Designing a minibinder for a bacterial GT2 family glycosyltransferase

Target sequence, possibly one domain of the enzyme: MANLDNSEDVIDSRDVIARIEELEGERDNFTLPHPDGGDDVEAPGEWAGLNPDDAAELATLTALADAAESASDWVHGESLIRESYFTDYIEELVKDCYETPKGMDSGAWPWRHMTMDWEAAADEAKADYDEVDFDGVTYLIRC

Starting binder, 90 residues: SLTRAEQDAALAREVQRAIEVSFELVALFRREARERGQETPEVLESIASYDAKARNLRDQFAAAEPKRFRIILRKLEVLNGNILAAIAQV

Backbone model:
Amino acid sequence: MANLDNSEDVIDSRDVIARIEELEGERDNFTLPHPDGGDDVEAPGEWAGLNPDDAAELATLTALADAAESASDWVHGESLIRESYFTDYIEELVKDCYETPKGMDSGAWPWRHMTMDWEAAADEAKADYDEVDFDGVTYLIRC
Amino acid sequence: SLTRAEQDAALAREVQRAIEVSFELVALFRREARERGQETPEVLESIASYDAKARNLRDQFAAAEPKRFRIILRKLEVLNGNILAAIAQV
């Protein structure tokens, strides 16, 4: 995907895989004109020098995929969650999936002044995740 | 090798099955609470809470783009585990 980058809060591993395959196909099928005007010549070894931005992208995405290879659902679709979004993601997960302890939603003093330390909760939840680098930005993937 | 659309459809079917499991577990929770004589206000509120959470995740799925399907599936797995744990406590 030409617009796959590290600005998204959530990346689908299948998008990473698909873009890697696309770039590898471009490299592996790369041709140059024959000097004498005949059929094009297969030249996969010349691709990187003539397509340096694509080669850099392939290297970056390959490193990302290698770092994430321990995730069992990588091939089938796993979420890479941007570290800057991870605390919000954990808050969503908890609110969507867990009961609130009895009394915490009451308006009674002093409990109405309680707030959740979502940063601490998210930090503990990271135990289930691997940290992977995508071009200088940390993403989390469930291991 | 499946196409992207085929992969998305397969993942969507997994999400749909997980939603069905959520409602089956809510129904089981109700039945187990009744059969064990544990229909306290706290247990009934817990059942209603899990039913509401299952409905919310179903609504999230209905509005979701395919890139969100795995996140929603993970939430359903967590929810279903929590319902099972609650059933075990009645």

The target site is largely acidic. It includes a helical stretch from Y89 to C97, a loop bearing Y98, E99 and K102, strand residues V10 to D12, and nearby R14 and D15. Three binder helices face it. All structures and binding effects here are computed, not measured.

Each variant makes changes to the incumbent, the best binder so far, and is compared with it. Only an improvement is carried forward.

What does R70G+R74K do? Binder R70 lies against target G77 and E78, hydrogen bonding to the G77 backbone, while R74 meets target R142.

Prediction: The variant is expected to bind about as well. Glycine only grazes target S79, and lysine keeps the like-charge contact with R142. The R70 contacts seem dispensable here.

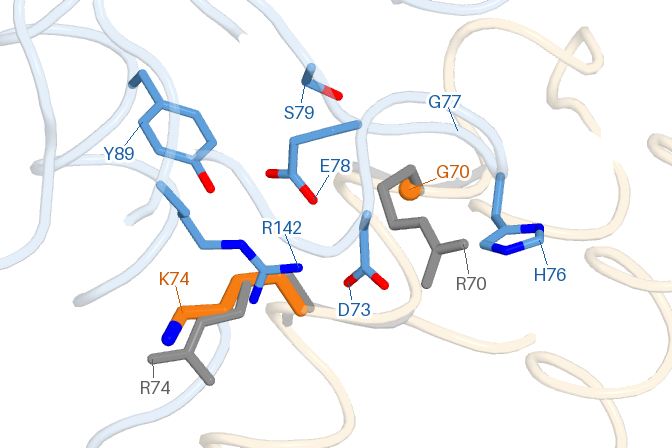
R70G+R74K near target G77, E78 and R142, with old side chains gray, new ones orange and target residues blue. Throughout, dashed lines are the polar contacts of just the one model drawn; the text goes by what most predictions agree on, which may be fewer bonds.

What about L57E+L79F? Binder L57 rests on target D96, and L79 on target C97.

Prediction: No real change in binding is expected. Glutamate brings a like charge near D96, apparently tolerably, and phenylalanine still covers C97.

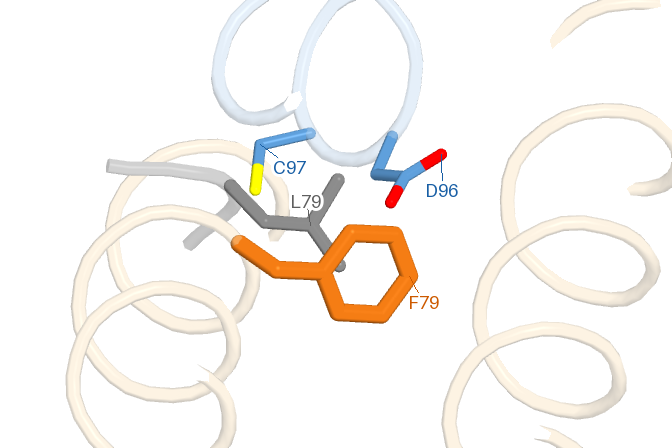
L79F beside target D96 and C97.

How does K53G+R74K fare? Binder K53 lies along target D96 to Y98 and hydrogen bonds to the K95 and Y98 backbone. R74 meets target R142.

Prediction: It is expected to be a comparable binder. K74 stays against R142, but glycine merely brushes D96, so K53 may contribute less than its contacts suggest.

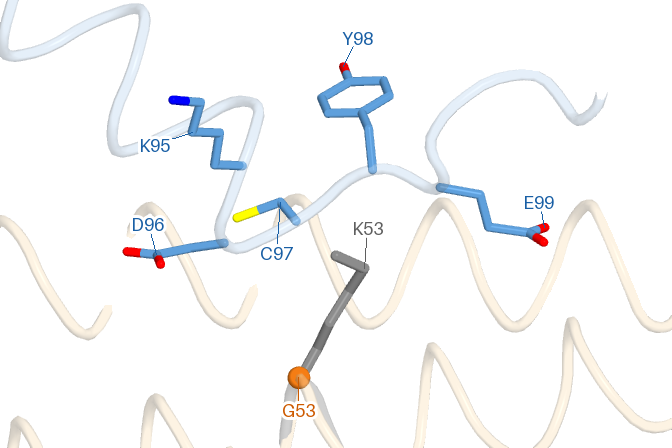
K53G beside target K95 to E99.

What follows from E42K+L79I? Binder E42 forms a salt bridge with target K102, and L79 touches target C97.

Prediction: Binding is expected to hold steady. Isoleucine keeps the C97 contact, while K42 finds no lasting partner, suggesting that the bridge is optional.

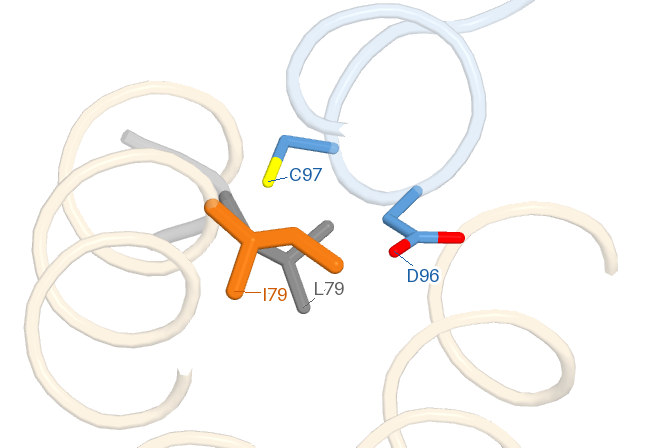
L79I beside target D96 and C97.

And R74Q+L79F? Binder R74 sits against the equally positive target R142, and L79 against target C97.

Prediction: The variant is expected to match the incumbent. Both contacts persist, and removing the like charge brings no evident benefit.

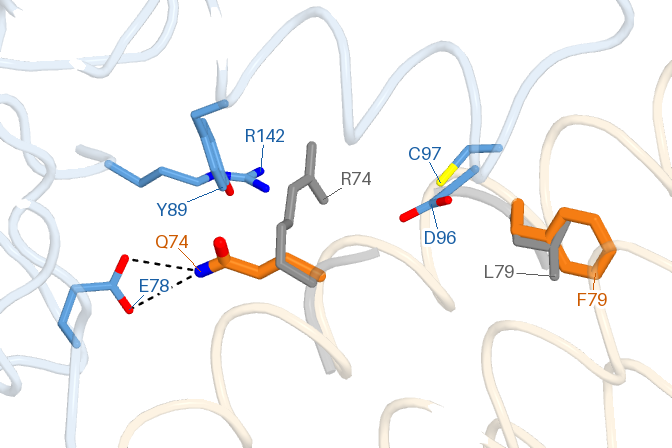
R74Q+L79F with target R142, D96 and C97.

What happens with E65K+K67V? Binder E65, in a loop, has no stable target contact. K67, on helix 3, makes a salt bridge with target E8.

Prediction: This is expected to be a stronger binder, and it becomes the incumbent. V67 settles against target V10 and D12, and binder R68 gains a hydrogen bond to target Y85. A compact nonpolar group may suit this strand better than lysine. K65 makes no lasting contact, but its extra positive charge could help near an acidic target, so the credit cannot be assigned.

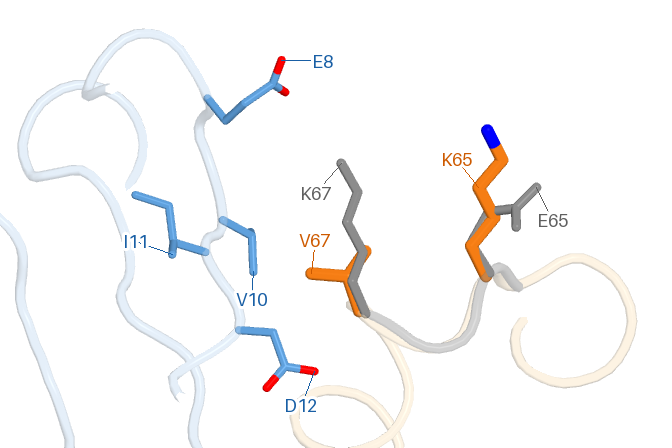
E65K+K67V with target E8, V10, I11 and D12.

Where does S46T+L79S lead? Binder S46 hydrogen bonds to target E99, and L79 touches target C97.

Prediction: Expected binding is much the same. Threonine only skims E99, and binder Y50 also loses its bond to it. Even serine reaches C97, so position 79 seems not to need bulk.

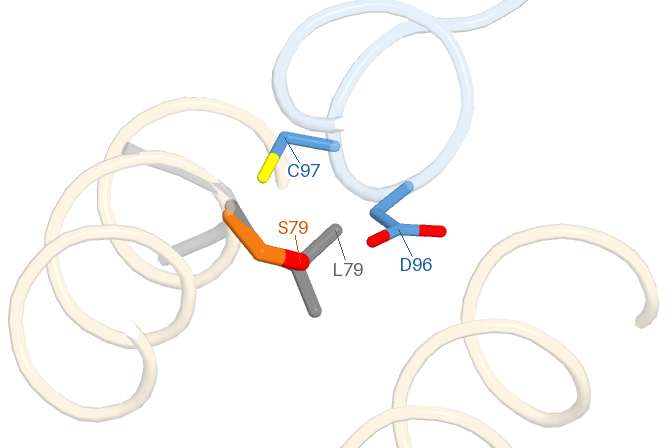
L79S beside target D96 and C97.

What comes of L11F+E14Q? Both lie on binder helix 1, where L11 grazes target R14 and E14 has no regular partner.

Prediction: A stronger binder is expected, and both changes join the incumbent. F11 lightly touches target R14, H76 and G77, while Q14 stays out of contact. The ring may fill space better, or losing a negative charge may help, but such faint contacts do not settle the cause.

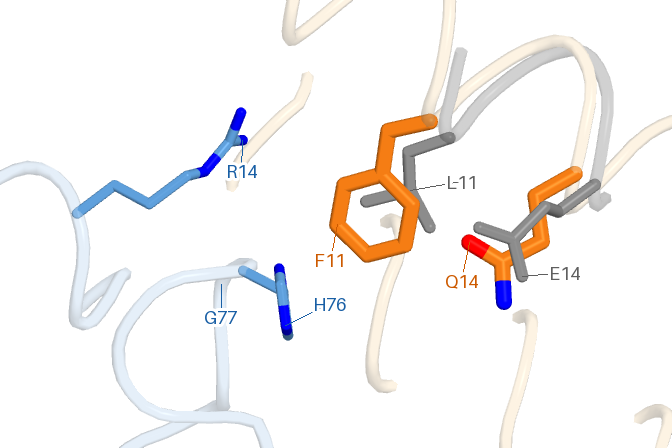
L11F+E14Q with target R14, H76 and G77.

What about V67F+R68L? Binder V67 lies on target V10, I11 and D12. R68 hydrogen bonds to target Y85 and pairs with target E92.

Prediction: The variant is expected to be neither stronger nor weaker. F67 retains V10 and D12, while L68 loses contact and binder K75 loses its bridge to E92. Position 67 apparently accepts a larger nonpolar group.

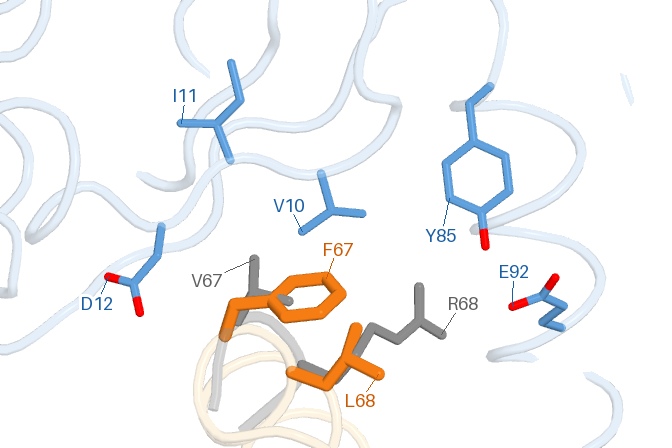
V67F+R68L with target V10 to D12, Y85 and E92.

How does R4H+K75Y fare? Binder R4 forms salt bridges with target D12 and D15 and lies against R14. K75 bridges target E92 and D96 while touching L93 and C97.

Prediction: It is expected to be a far weaker binder. H4 retains only a hydrogen bond to D15. Y75 contacts Y89, E92, L93 and C97 and hydrogen bonds to E92, but leaves D96. Losing salt bridges at both acidic patches is a likely cause, though the share of each is unknown.

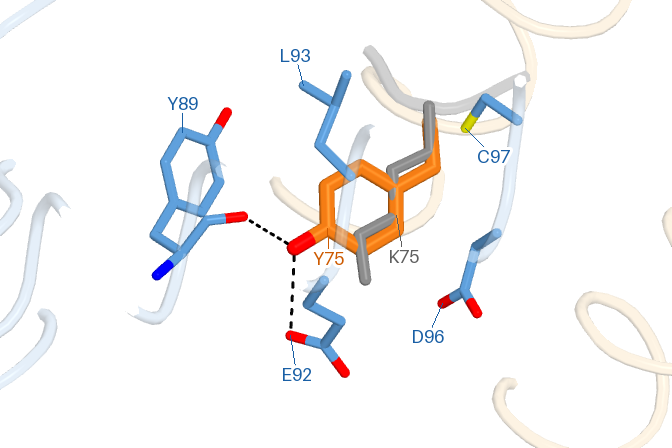
K75Y among target Y89, E92, L93, D96 and C97.

What does F11Y+Q60D do? Binder F11 brushes target R14, H76 and G77, and Q60 hydrogen bonds to target D96.

Prediction: A weaker binder is expected. Y11 rests on H76 and bonds to its backbone, but D60 replaces a hydrogen bond with a like charge near D96. That repulsion may be responsible, although E57 was tolerated beside the same residue and the tyrosine could also cost something.

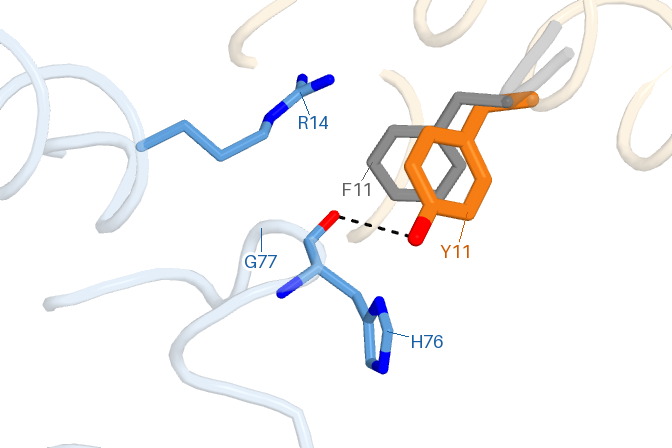
F11Y beside target R14, H76 and G77.

And S46N+L79V? Binder S46 bonds to target E99, and L79 meets target C97.

Prediction: Binding is expected to stay level. Valine keeps the C97 contact. N46 hardly reaches E99, and binder S49 bonds to it as Y50 lets go, suggesting interchangeable partners.

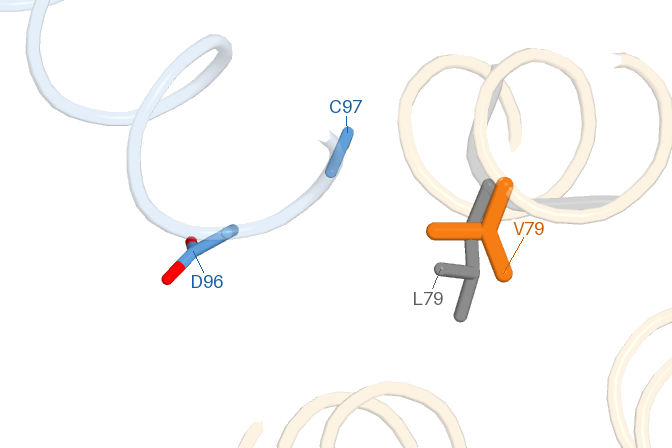
L79V beside target D96 and C97.

What follows from D8G+I71Y? Binder D8 forms a salt bridge with target R14, and I71 nestles among target V10, S79 and Y89.

Prediction: The result is expected to be a much weaker binder. G8 loses contact, and binder R4 loses its hold on target D12 and R14. Y71 leaves V10 and S79, lying against Y89 and hydrogen bonding to E92. The ring may be too large for the pocket, and glycine may loosen helix 1.

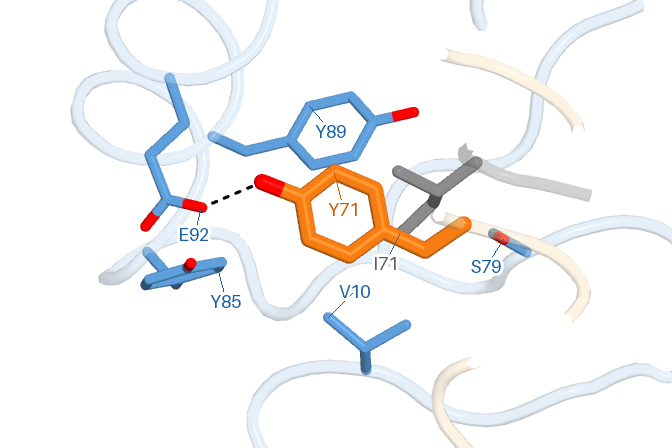
I71Y among target V10, S79, Y89 and E92.

What happens with Y50S+R68H? Binder Y50 touches and hydrogen bonds to target E99, while R68 engages target Y85 and E92.

Prediction: An equivalent binder is expected. S50 loses contact and H68 only grazes target V10, so neither original side chain appears essential.

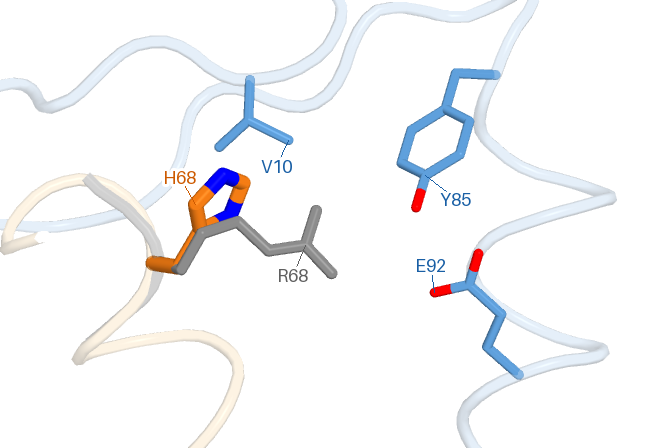
R68H with target V10, Y85 and E92.

How about Y50I+I71L? Binder Y50 bonds to target E99, and I71 sits among target V10, S79 and Y89.

Prediction: Little difference in binding is expected. I50 just brushes E99. Leucine keeps all of I71's partners and adds target I81, probably because it resembles isoleucine in size and character.

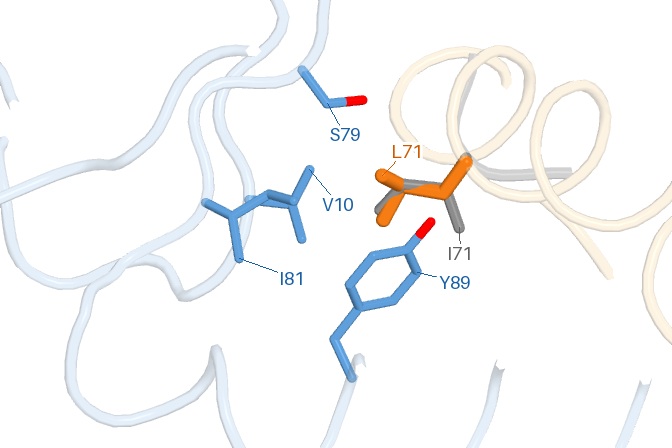
I71L among target V10, S79, I81 and Y89.

Where does F11L+F29W lead? Binder F11 skims target R14, H76 and G77, while F29 has no stable target contact.

Prediction: This is expected to be a weaker binder. Neither new residue holds a contact. The result fits a useful role for F11, but tryptophan might instead disturb the binder's own fold.

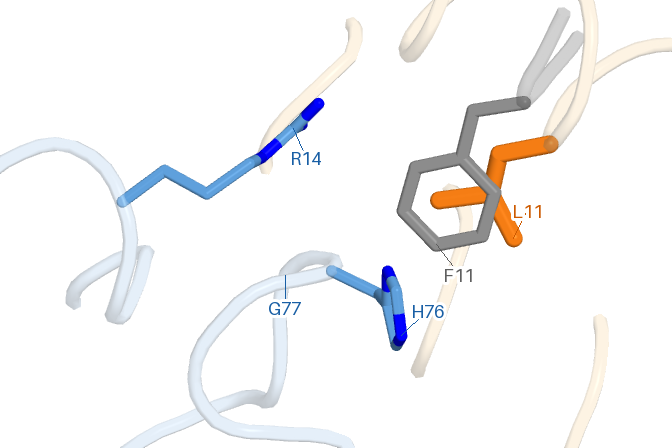
F11L beside target R14, H76 and G77.

What does Q7S+N82F do? Binder Q7 grazes target R14. N82 touches target Y98 and hydrogen bonds to the C97 backbone.

Prediction: Expected binding remains similar. S7 hydrogen bonds to R14, and F82 lies against C97 and Y98, perhaps making up for the lost backbone bond.

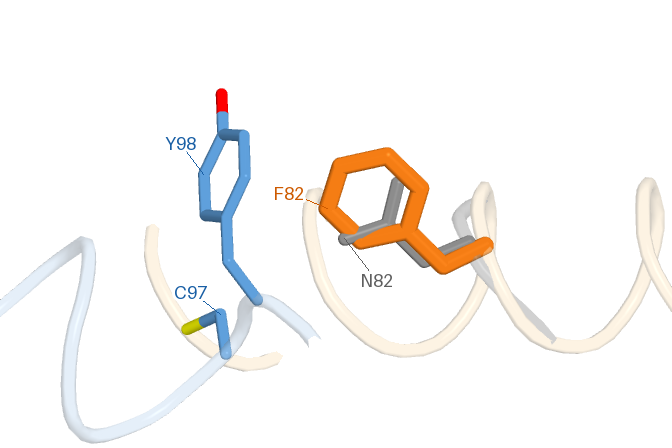
N82F beside target C97 and Y98.

What comes of D8E+K75L? Binder D8 pairs with target R14. K75 bridges target E92 and D96 and touches L93 and C97.

Prediction: The variant is expected to be a weaker binder. E8 scarcely reaches R14, and leucine keeps only L93 and C97. As with tyrosine, an uncharged residue at 75 probably serves the acidic pair poorly, though the lost R14 bridge may also matter.

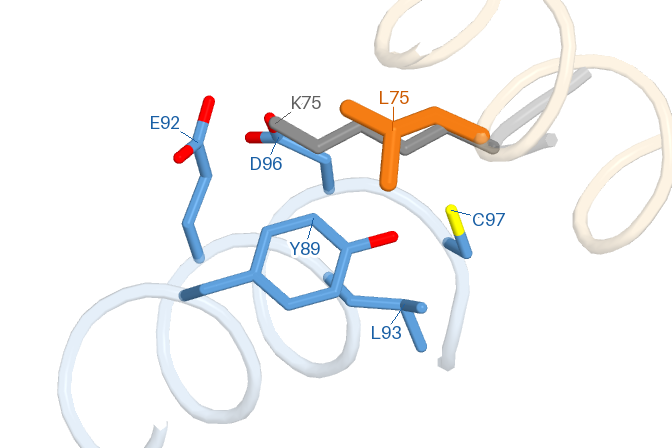
K75L among target E92, L93, D96 and C97.

And Q7H+E45A? Binder Q7 brushes target R14, and E45 forms a salt bridge with target K102.

Prediction: It is expected to bind on a par with the incumbent. H7 rests against target R14 and H76, while A45 loses contact. Pairing with K102 again looks optional.

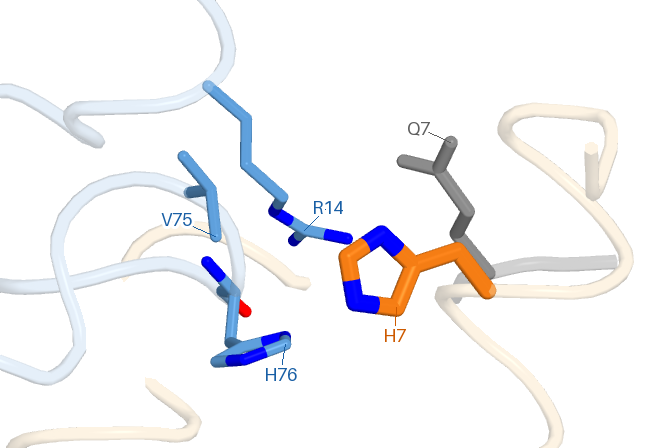
Q7H beside target R14, V75 and H76.

The best design carries L11F+E14Q+E65K+K67V. It is expected to be a far stronger binder than the start, with a confidently predicted interface.

Final sequence: SLTRAEQDAAFARQVQRAIEVSFELVALFRREARERGQETPEVLESIASYDAKARNLRDQFAAAKPVRFRIILRKLEVLNGNILAAIAQV

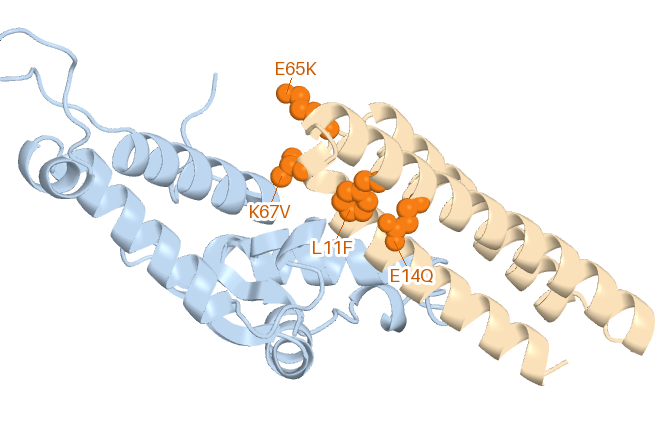
The final complex, with the target pale blue, the binder pale orange and side chains that differ from the start as orange spheres.

The predictions favor a binder anchored by helices 3 and 1. On helix 3, they favor a nonpolar residue at 67 against target V10 and D12, isoleucine or leucine at 71 among target V10, S79 and Y89, and lysine at 75 between target E92 and D96. On helix 1, they favor R4 by target D12 and D15, D8 opposite target R14, and phenylalanine at 11. Changes came in pairs, so each preference is an inference.

Binder positions 46, 50, 68, 74 and 79 tolerate varied side chains, and salt bridges to target K102 appear expendable. The predictions argue against removing the positive charge at 4 or 75, altering D8, putting tyrosine at 71, or replacing Q60 with an acid beside target D96.